# Reviewing a minibinder against a Bacillales ester cyclase

The target is an ester cyclase from Bacillales.

Target sequence: MTSKERNNAEAVKAFIEDPANRELLERTEQFFAGQWTEAFADRRYAAEEILAQGDKAVARIAMTGTHAGAFAGIEATGRTIKGTQFREFRLEDGRILEHRGWFDTGLLLPQLQSRP

Starting binder sequence: MAEIKVYRIANFGSEEGKKIKPGFVVLVRFPDIDAPRYVISDYKKVKKKFRKLAKKEGVKNIEEIIKLLEKEIEKALQ

Modelled complex:
Amino acid sequence: MTSKERNNAEAVKAFIEDPANRELLERTEQFFAGQWTEAFADRRYAAEEILAQGDKAVARIAMTGTHAGAFAGIEATGRTIKGTQFREFRLEDGRILEHRGWFDTGLLLPQLQSRP
Amino acid sequence: MAEIKVYRIANFGSEEGKKIKPGFVVLVRFPDIDAPRYVISDYKKVKKKFRKLAKKEGVKNIEEIIKLLEKEIEKALQ
Repeated sequence: MTSKERNNAEAVKAFIEDPANRELLERTEQFFAGQWTEAFADRRYAAEEILAQGDKAVARIAMTGTHAGAFAGIEATGRTIKGTQFREFRLEDGRILEHRGWFDTGLLLPQLQSRP
Repeated sequence: MAEIKVYRIANFGSEEGKKIKPGFVVLVRFPDIDAPRYVISDYKKVKKKFRKLAKKEGVKNIEEIIKLLEKEIEKALQ
């Protein structure tokens, strides 16, 4: 990994873990984005893995929250849920110019449906 | 041998009026290549994009690595 790529990965991590950017991290593909923010309280985002590649980087982001409202037809359970988001960034001179995110939908729903 | 992780993502590659299809984030560490690499793609294009990446990196045994990718994609679709 080049110095530029290392610096880019550091910038992406700082961006993801700065609470000021929470709302920007919540702009994802439409299917779950609105439901996630409406149904979960105390939402937190942490970079678990970052891979820089040229002027781009991908991050695997842990999303945590408390299930406090209806989500996918399931009423609030009060459970703390861990989901995963992927977000791709494009950078120039160490600055993030663009980013898009996607939820990992396969892990979220079973946690709401599991016993107890 | 290559190390491959495949994650499934929703709503990838959608266009207005088209059926939503699964997308994938593929993270890979090729043999003898210093830095890990990634591909983000839908199901139809993922093997083609991965092969293109592997060729660009000068990877040998690409077809064996594609078989490993196929296995990891199947796991992600479960």

All structures and binding effects here are predictions from computer models of the interface, and none has been measured.

## Tyr7→Arg and Asn11→Asp

Tyr7→Arg with Asn11→Asp leaves a weaker predicted binder. Tyr7, on the binder's first strand, lies against the target's Arg60 and Phe86. Arginine keeps Phe86 and forms a salt bridge with the target's Asp104, but loses Arg60, whose like charge may repel it. Binder Asp11 rests on the target's Gln30, which asparagine only grazed. The new contacts apparently fail to compensate, though either swap could be responsible.

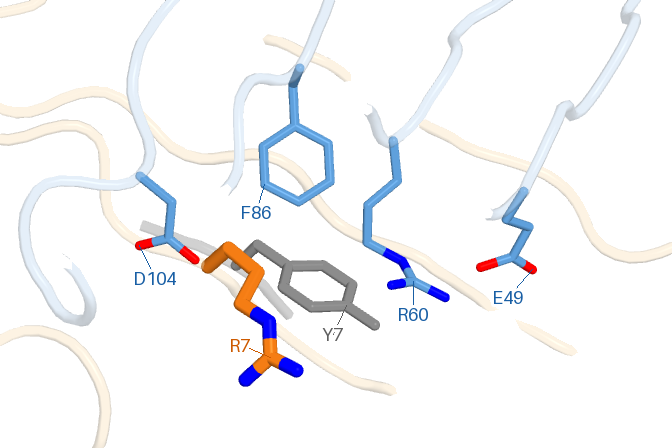
Tyr7→Arg near target Arg60, Phe86 and Asp104, with the old side chain gray, the new one orange and the target's residues blue. Each close-up shows one of several predicted models, with close polar atoms joined by dashes; the text follows the consensus of the predictions, so the two can differ.

## Tyr38→His

According to the prediction, the Tyr38→His mutant binds far worse than the parent sequence. From the binder's fourth strand, Tyr38 sits against the target's Leu51, Gln53, Ala57 and Val58, with a backbone hydrogen bond to Gln53 and a side-chain one to Glu88. The mutant cannot be placed reliably on the target. Histidine's smaller, more polar ring probably cannot both cover this greasy patch and reach the carboxylate.

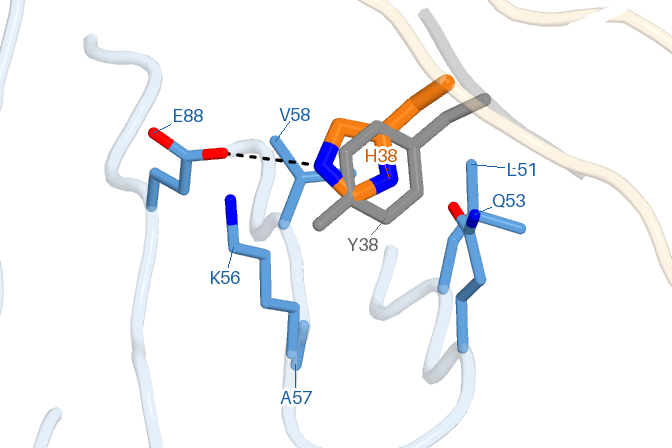
Tyr38→His among target Leu51, Gln53, Val58 and Glu88.

## Arg37→Tyr and Tyr38→Phe

For Arg37→Tyr with Tyr38→Phe, the forecast is a large loss in affinity. Binder Arg37 normally leans on the target's Gln53, but this mutant has no dependable bound position. Phenylalanine keeps the ring at 38 while dropping the hydroxyl that bonds to the target's Glu88. That is a plausible cause, although the neighboring swap may contribute.

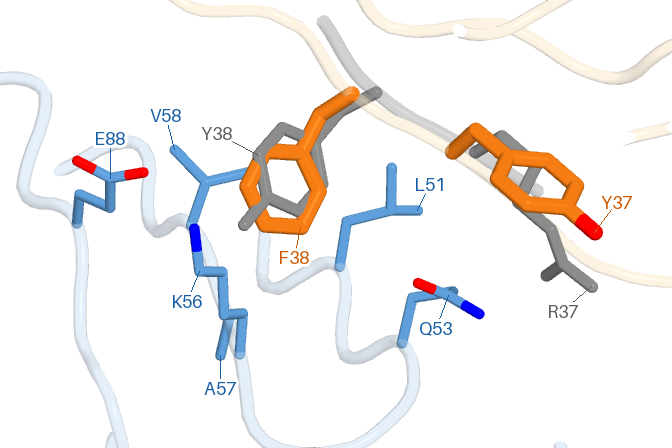
Arg37→Tyr and Tyr38→Phe beside target Leu51, Gln53, Val58 and Glu88.

## Tyr7→Asp

Tyr7→Asp makes predicted binding weaker. Aspartate still touches the target's Phe86 but no longer lies against its Arg60, and no salt bridge appears. In this sequence, a short, charged side chain seems a poor replacement for the ring's broad surface.

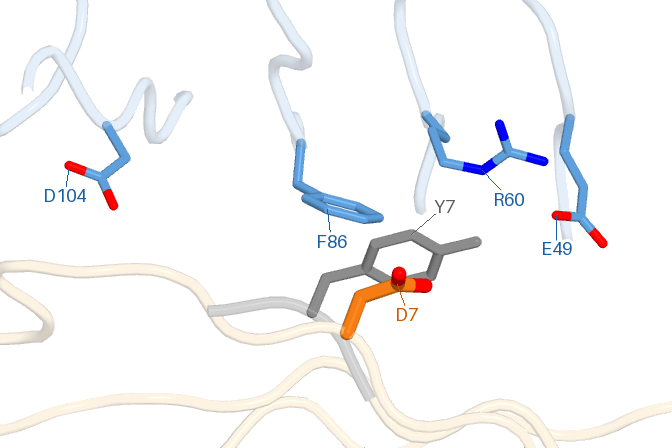
Tyr7→Asp near target Glu49, Arg60, Phe86 and Asp104.

## Tyr38→Asn

Tyr38→Asn is expected to leave a much weaker binder, and its placement on the target is uncertain. Asparagine can form hydrogen bonds, but it is probably too short to reach the target's Glu88 and offers little nonpolar surface to Leu51 and Val58. Polarity alone does not appear to replace tyrosine.

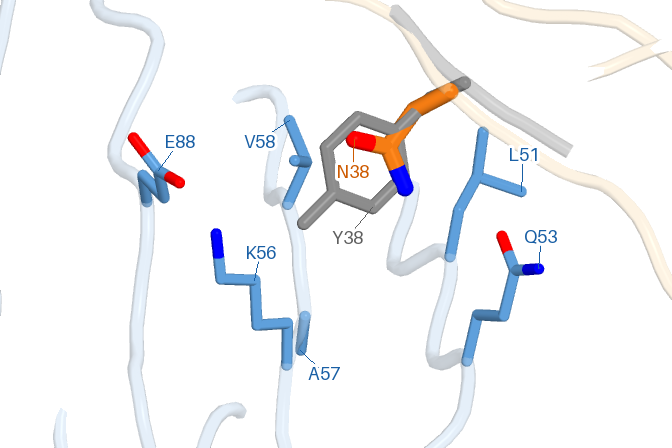
Tyr38→Asn among target Leu51, Gln53, Val58 and Glu88.

## Tyr7→Gly, Ala10→Gln and Arg37→Leu

The mutant combining Tyr7→Gly, Ala10→Gln and Arg37→Leu is predicted to bind far worse than the parent sequence. Glycine removes the side chain that meets the target's Arg60 and Phe86, and leucine replaces the one resting on its Gln53. Glutamine adds bulk where alanine skims the target's Trp102, Phe103 and Thr105. No convincing complex emerges, so these effects cannot be separated.

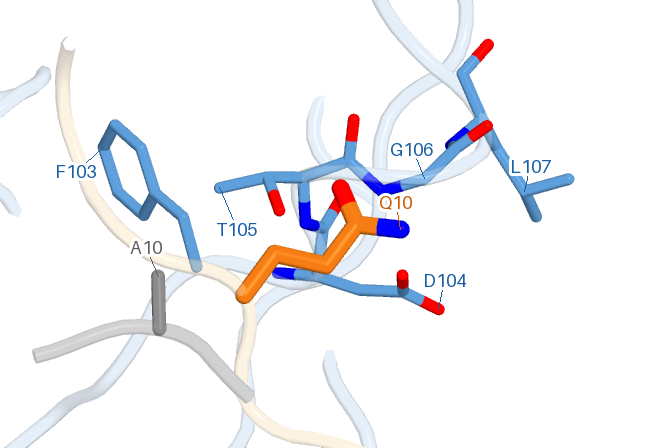
Ala10→Gln, laid onto the parent's pose, near target Phe103, Asp104 and Thr105.

## Pro22→Lys

Pro22→Lys brings a computed gain in affinity. Neither residue, on the binder's third strand, makes lasting contact with the target. Elsewhere, binder Phe12 picks up the target's Phe32 and Leu109. Proline restricts the backbone and lacks an amide hydrogen, so replacing it may let the strands settle differently, but that link is speculative. This mutant becomes the parent sequence.

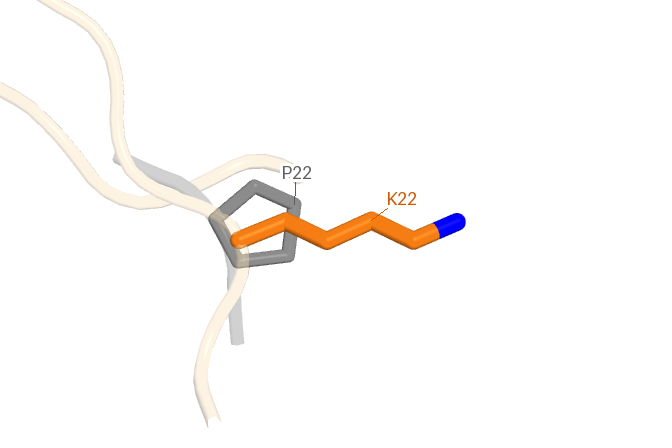
Pro22→Lys, with no target residue close enough to be drawn.

## Arg8→Gln and Leu27→Ile

Arg8→Gln with Leu27→Ile makes modelled binding stronger. In the current parent sequence, Leu27 on the third strand only brushes the target, whereas isoleucine settles against the target's Leu51. Its branched shape also suits a strand. Arg8 grazes the target from Phe103 to Gly106, and glutamine grazes just Asp104.

The gain comes even though binder Asn11 loses the target's Gln30 and binder Phe12 loses its Leu109. Neither swap can be credited alone, and both are carried forward.

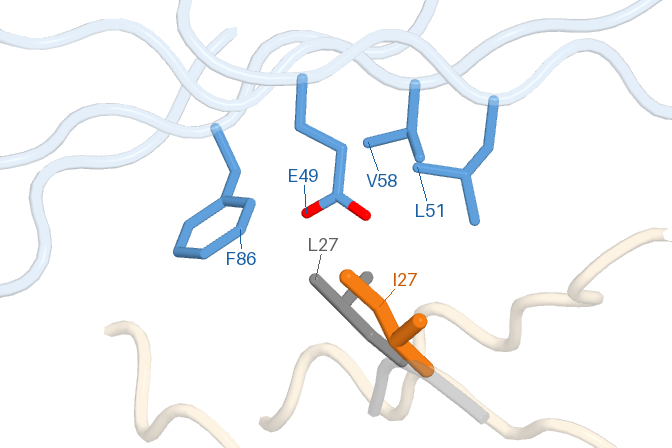
Leu27→Ile near target Glu49, Leu51, Val58 and Phe86.

## Gly13→Ser, Ser14→Lys and Arg37→His

Together, Gly13→Ser, Ser14→Lys and Arg37→His leave a far weaker binder in the model. Binder positions 13 and 14 trade faint contacts around the target's Glu29 and Gln30 for equally faint ones with its Phe31. His37 still rests on the target's Gln53, as arginine did. These small differences do not explain so large a drop.

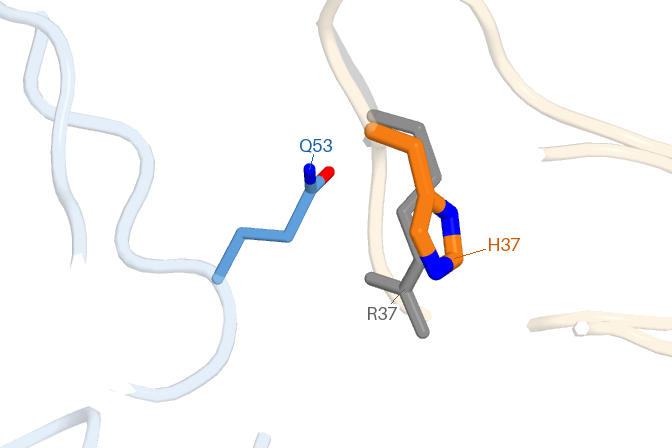
Arg37→His beside target Gln53.

## Tyr7→Asn and Arg37→Ser

The Tyr7→Asn, Arg37→Ser mutant is predicted to bind much worse than the parent sequence. Asn7 retains the target's Phe86 but not its Arg60, and Ser37 hardly reaches its Gln53. The binder shifts, and its Tyr38 loses the hydrogen bond to the target's Glu88. Shortening side chains on both strands may loosen the support for that bond, though neither swap is tested alone.

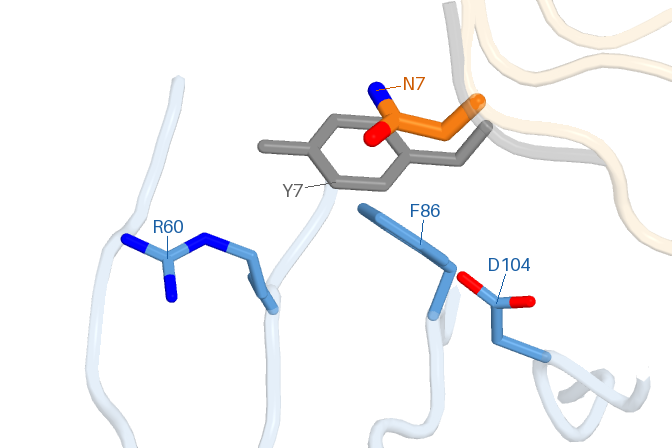
Tyr7→Asn near target Arg60, Phe86 and Asp104.

## Phe12→Asp, Glu15→Met and Val25→Ile

For Phe12→Asp, Glu15→Met and Val25→Ile, the prediction is a loss in affinity. Binder Phe12 lies against the target's Gln30, while aspartate manages only a glancing touch on its Phe32. Binder position 15, in a loop, has no stable contact either way, and Ile25 meets the target's Phe86 as valine did. Replacing the aromatic ring with a small charged group is the likeliest cost.

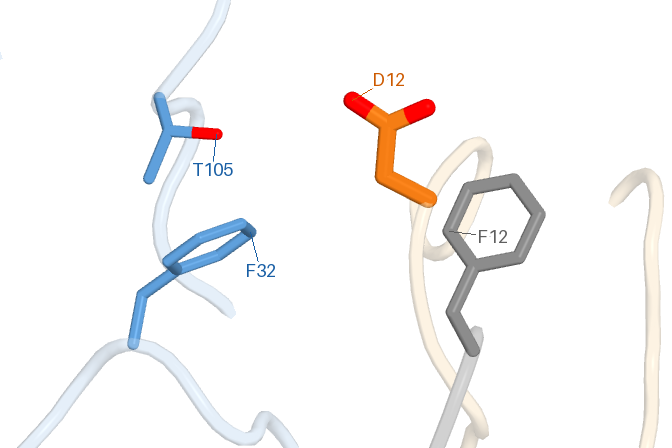
Phe12→Asp near target Phe32 and Thr105, with the old binder laid onto the new pose.

## Ser14→Gly

Ser14→Gly makes predicted binding essentially no different. Both residues, on the binder's first strand, just graze the target's Glu29, so the serine side chain probably contributes little. The parent sequence keeps Ser14.

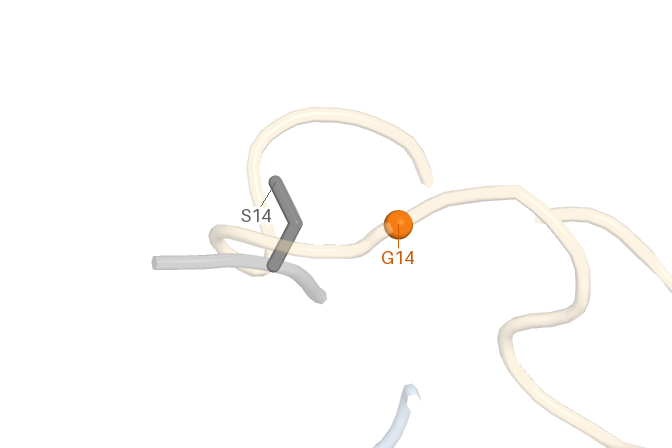
Ser14→Gly, with the old binder laid onto the new pose and no target residue close enough to be drawn.

## Glu15→Gln, Ile20→His and Tyr38→Met

Glu15→Gln, Ile20→His and Tyr38→Met leave a much weaker predicted binder, with no trustworthy position on the target. Binder Glu15 and Ile20 have no persistent target contacts to lose, although Ile20 could matter to the fold. Suspicion falls on position 38, where methionine supplies nonpolar surface but has neither a flat ring nor a hydroxyl for the target's Glu88.

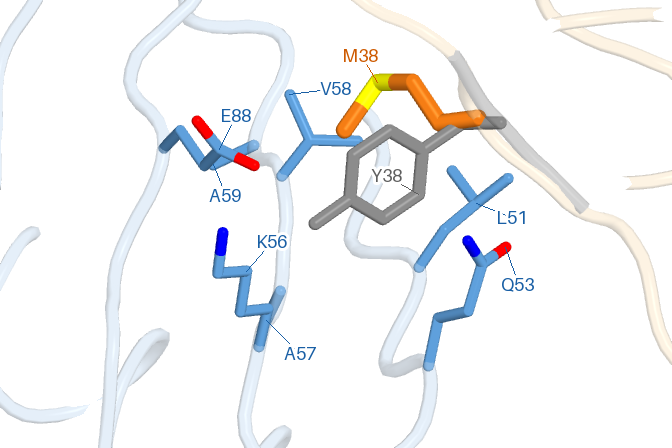
Tyr38→Met, laid onto the parent's pose, among target Leu51, Gln53, Val58 and Glu88.

## Tyr7→Asn, Ala10→Asn and Gly13→Lys

According to the prediction, the mutant with Tyr7→Asn, Ala10→Asn and Gly13→Lys binds better than the parent sequence. Asn10 keeps alanine's backbone hydrogen bond to the target's Gln30 and adds both packing and a backbone hydrogen bond with its Thr105. Lys13 pairs main chain to main chain with the target's Glu29, which glycine only grazed. Similar pairings appear between binder Gln8 and target Thr105, and between binder Asn11 and target Phe31.

Asn7 holds the target's Phe86 but gives up its Arg60, and binder Ile40 loses the target's Val58. The closer fit of the first strand's backbone appears to outweigh those losses. No single swap can claim the gain, and all three enter the parent sequence.

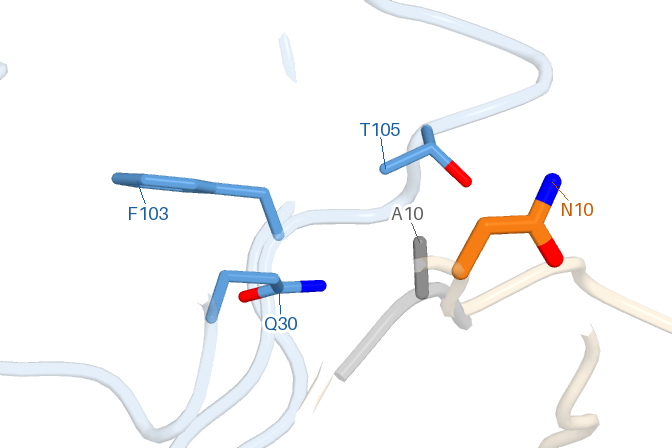
Ala10→Asn near target Gln30, Phe103 and Thr105.

## Pro36→Asn

Pro36→Asn brings a large computed loss in affinity, and the model finds no reliable way to seat the mutant. Pro36, in the loop leading into the binder's fourth strand, lies against the target's Leu51. Its rigid, nonpolar ring probably both matches the leucine and steadies the approach to binder Tyr38. Asparagine is more flexible and polar, and ill suited to either role.

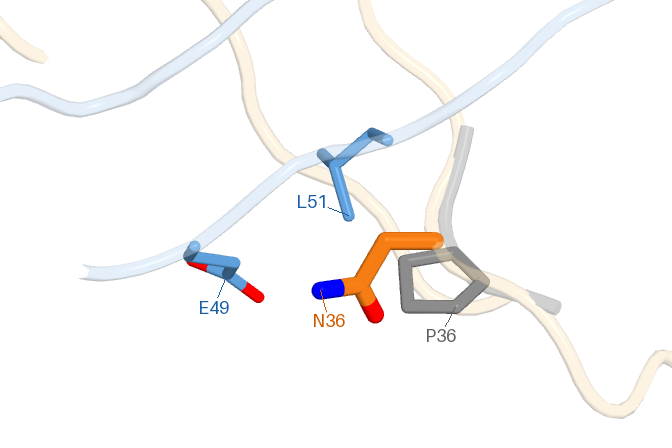
Pro36→Asn, laid onto the parent's pose, near target Glu49 and Leu51.

## Gln8→Arg, Phe12→Val and Tyr38→Phe

Gln8→Arg, Phe12→Val and Tyr38→Phe make predicted binding much weaker. Arg8 loses glutamine's backbone hydrogen bonds to the target's Thr105. Val12 makes no lasting contact where phenylalanine covered the target's Glu29, Gln30 and Trp102. Phe38 keeps most of tyrosine's packing and the backbone bond to the target's Gln53, but cannot hydrogen-bond to its Glu88.

The binder also shifts, pulling its Asn10 off the target's Thr105 and its Asn11 off the target's Phe31. With both strands disturbed, the missing hydroxyl may be only part of the cause.

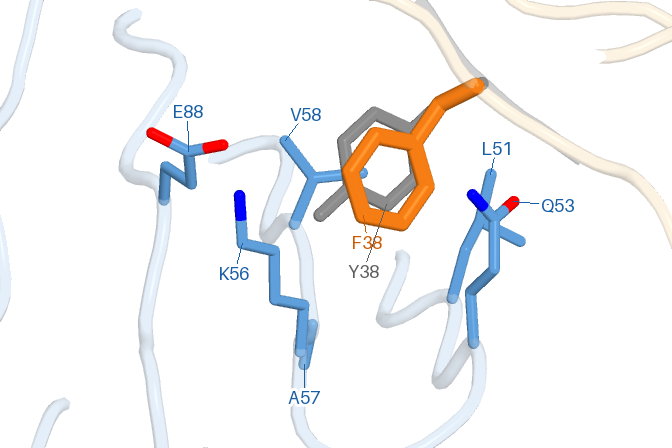
Tyr38→Phe among target Leu51, Gln53, Lys56, Val58 and Glu88.

## Gln8→Arg and Val25→Leu

Gln8→Arg with Val25→Leu is expected to leave a far weaker binder. Leu25 keeps the target's Phe86 and also reaches its Val58. Arg8, however, again loses the backbone bonds to the target's Thr105, and binder Asn11 comes away from the target's Phe32. The repeated loss suggests that arginine's length or charge disturbs the first strand's fit, although leucine's extra bulk could also play a part.

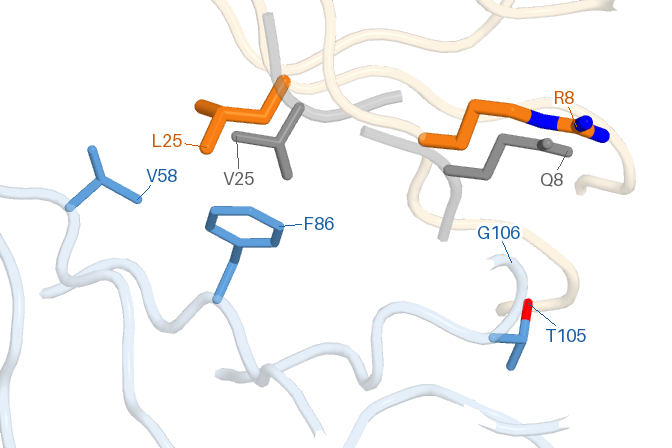
Gln8→Arg and Val25→Leu near target Val58, Phe86, Thr105 and Gly106.

## Ile9→Phe

The Ile9→Phe mutant is predicted to bind far worse than the parent sequence. Both side chains lie against the target's Trp102, so the damage shows in their neighbors. Binder Asn10 loses its backbone bond to the target's Gln30 and its packing on Thr105, while binder Asn11 leaves the target's Phe32. The larger ring probably pushes the strand out of its close fit.

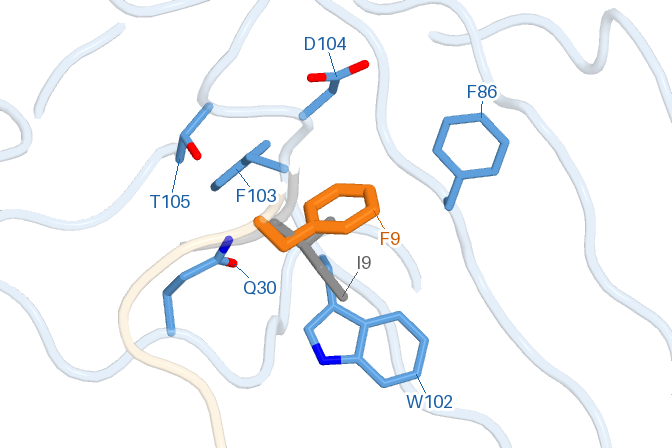
Ile9→Phe near target Gln30, Phe86, Trp102 and Thr105.

## Asn7→Tyr, Lys13→Gly and Asn61→Asp

For Asn7→Tyr, Lys13→Gly and Asn61→Asp, the forecast is a large loss in affinity. Tyr7 regains the target's Arg60, and binder Ile40 regains its Val58. But Gly13 loses the main-chain pairing with the target's Glu29, and the target's Thr105 loses its bonds to binder Gln8 and its packing with binder Asn10. Binder position 61, in a loop, stays clear of the target.

Asn10 is still present, so it seems to need Asn7, Lys13 or both to hold the strand in place. An effect of Asp61 on the fold cannot be excluded.

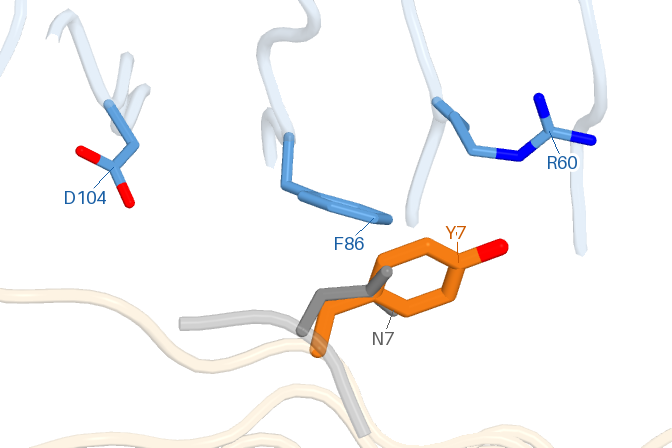
Asn7→Tyr near target Arg60, Phe86 and Asp104.

## The resulting design

The best design carries Tyr7→Asn, Arg8→Gln, Ala10→Asn, Gly13→Lys, Pro22→Lys and Leu27→Ile. It is predicted to bind far better than the starting sequence, and its interface is modelled with confidence.

Final binder sequence: MAEIKVNQINNFKSEEGKKIKKGFVVIVRFPDIDAPRYVISDYKKVKKKFRKLAKKEGVKNIEEIIKLLEKEIEKALQ

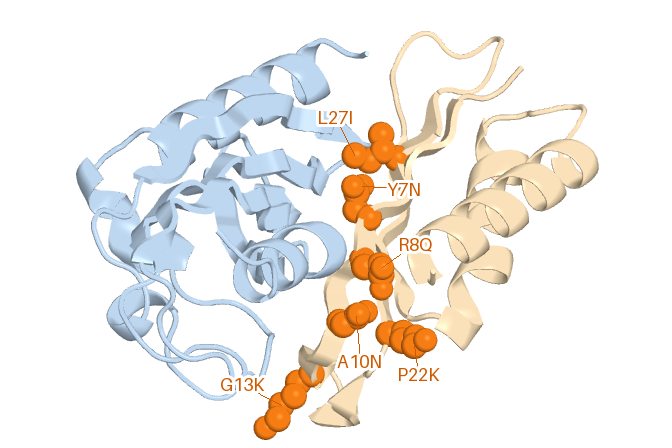
The whole final complex, with the target pale blue, the binder pale orange and the side chains that differ from the start as orange spheres.

## What this target wants from a binder

The predictions favor tyrosine at binder position 38, with its ring against the target's Leu51, Ala57 and Val58 and its hydroxyl bonded to Glu88. Histidine and asparagine each fare very badly alone, as do the combinations containing phenylalanine or methionine. Binder Pro36 is likewise worth keeping against the target's Leu51. Binder Arg37, on the target's Gln53, is the cautious choice, since every mutant replacing it does much worse, though always alongside other swaps.

They also favor a first strand whose backbone can hydrogen-bond to the target's Glu29, Gln30, Phe31 and Thr105. The binder's Asn7, Gln8, Asn10, Asn11 and Lys13 support this as a set. Binder position 9 suits a compact hydrophobic residue such as isoleucine against the target's Trp102, and position 12 appears to prefer an aromatic ring. Phenylalanine at 9 is best avoided, as are charged residues at 7 and, less certainly, arginine at 8 and glycine at 13.

Around these strands, the modelled interface uses branched hydrophobic side chains: binder Val25 on the target's Phe86, Ile27 on its Leu51 and Ile40 on its Trp102. Binder Glu15 forms a salt bridge with the target's Arg100 and binder Lys19 rests on its Phe31, but neither contact is tested separately. Away from the interface, lysine is preferred to proline at binder position 22. Overall, the predictions favor preserving the Tyr38 site and the first strand's backbone bonds over adding side-chain contacts at their expense.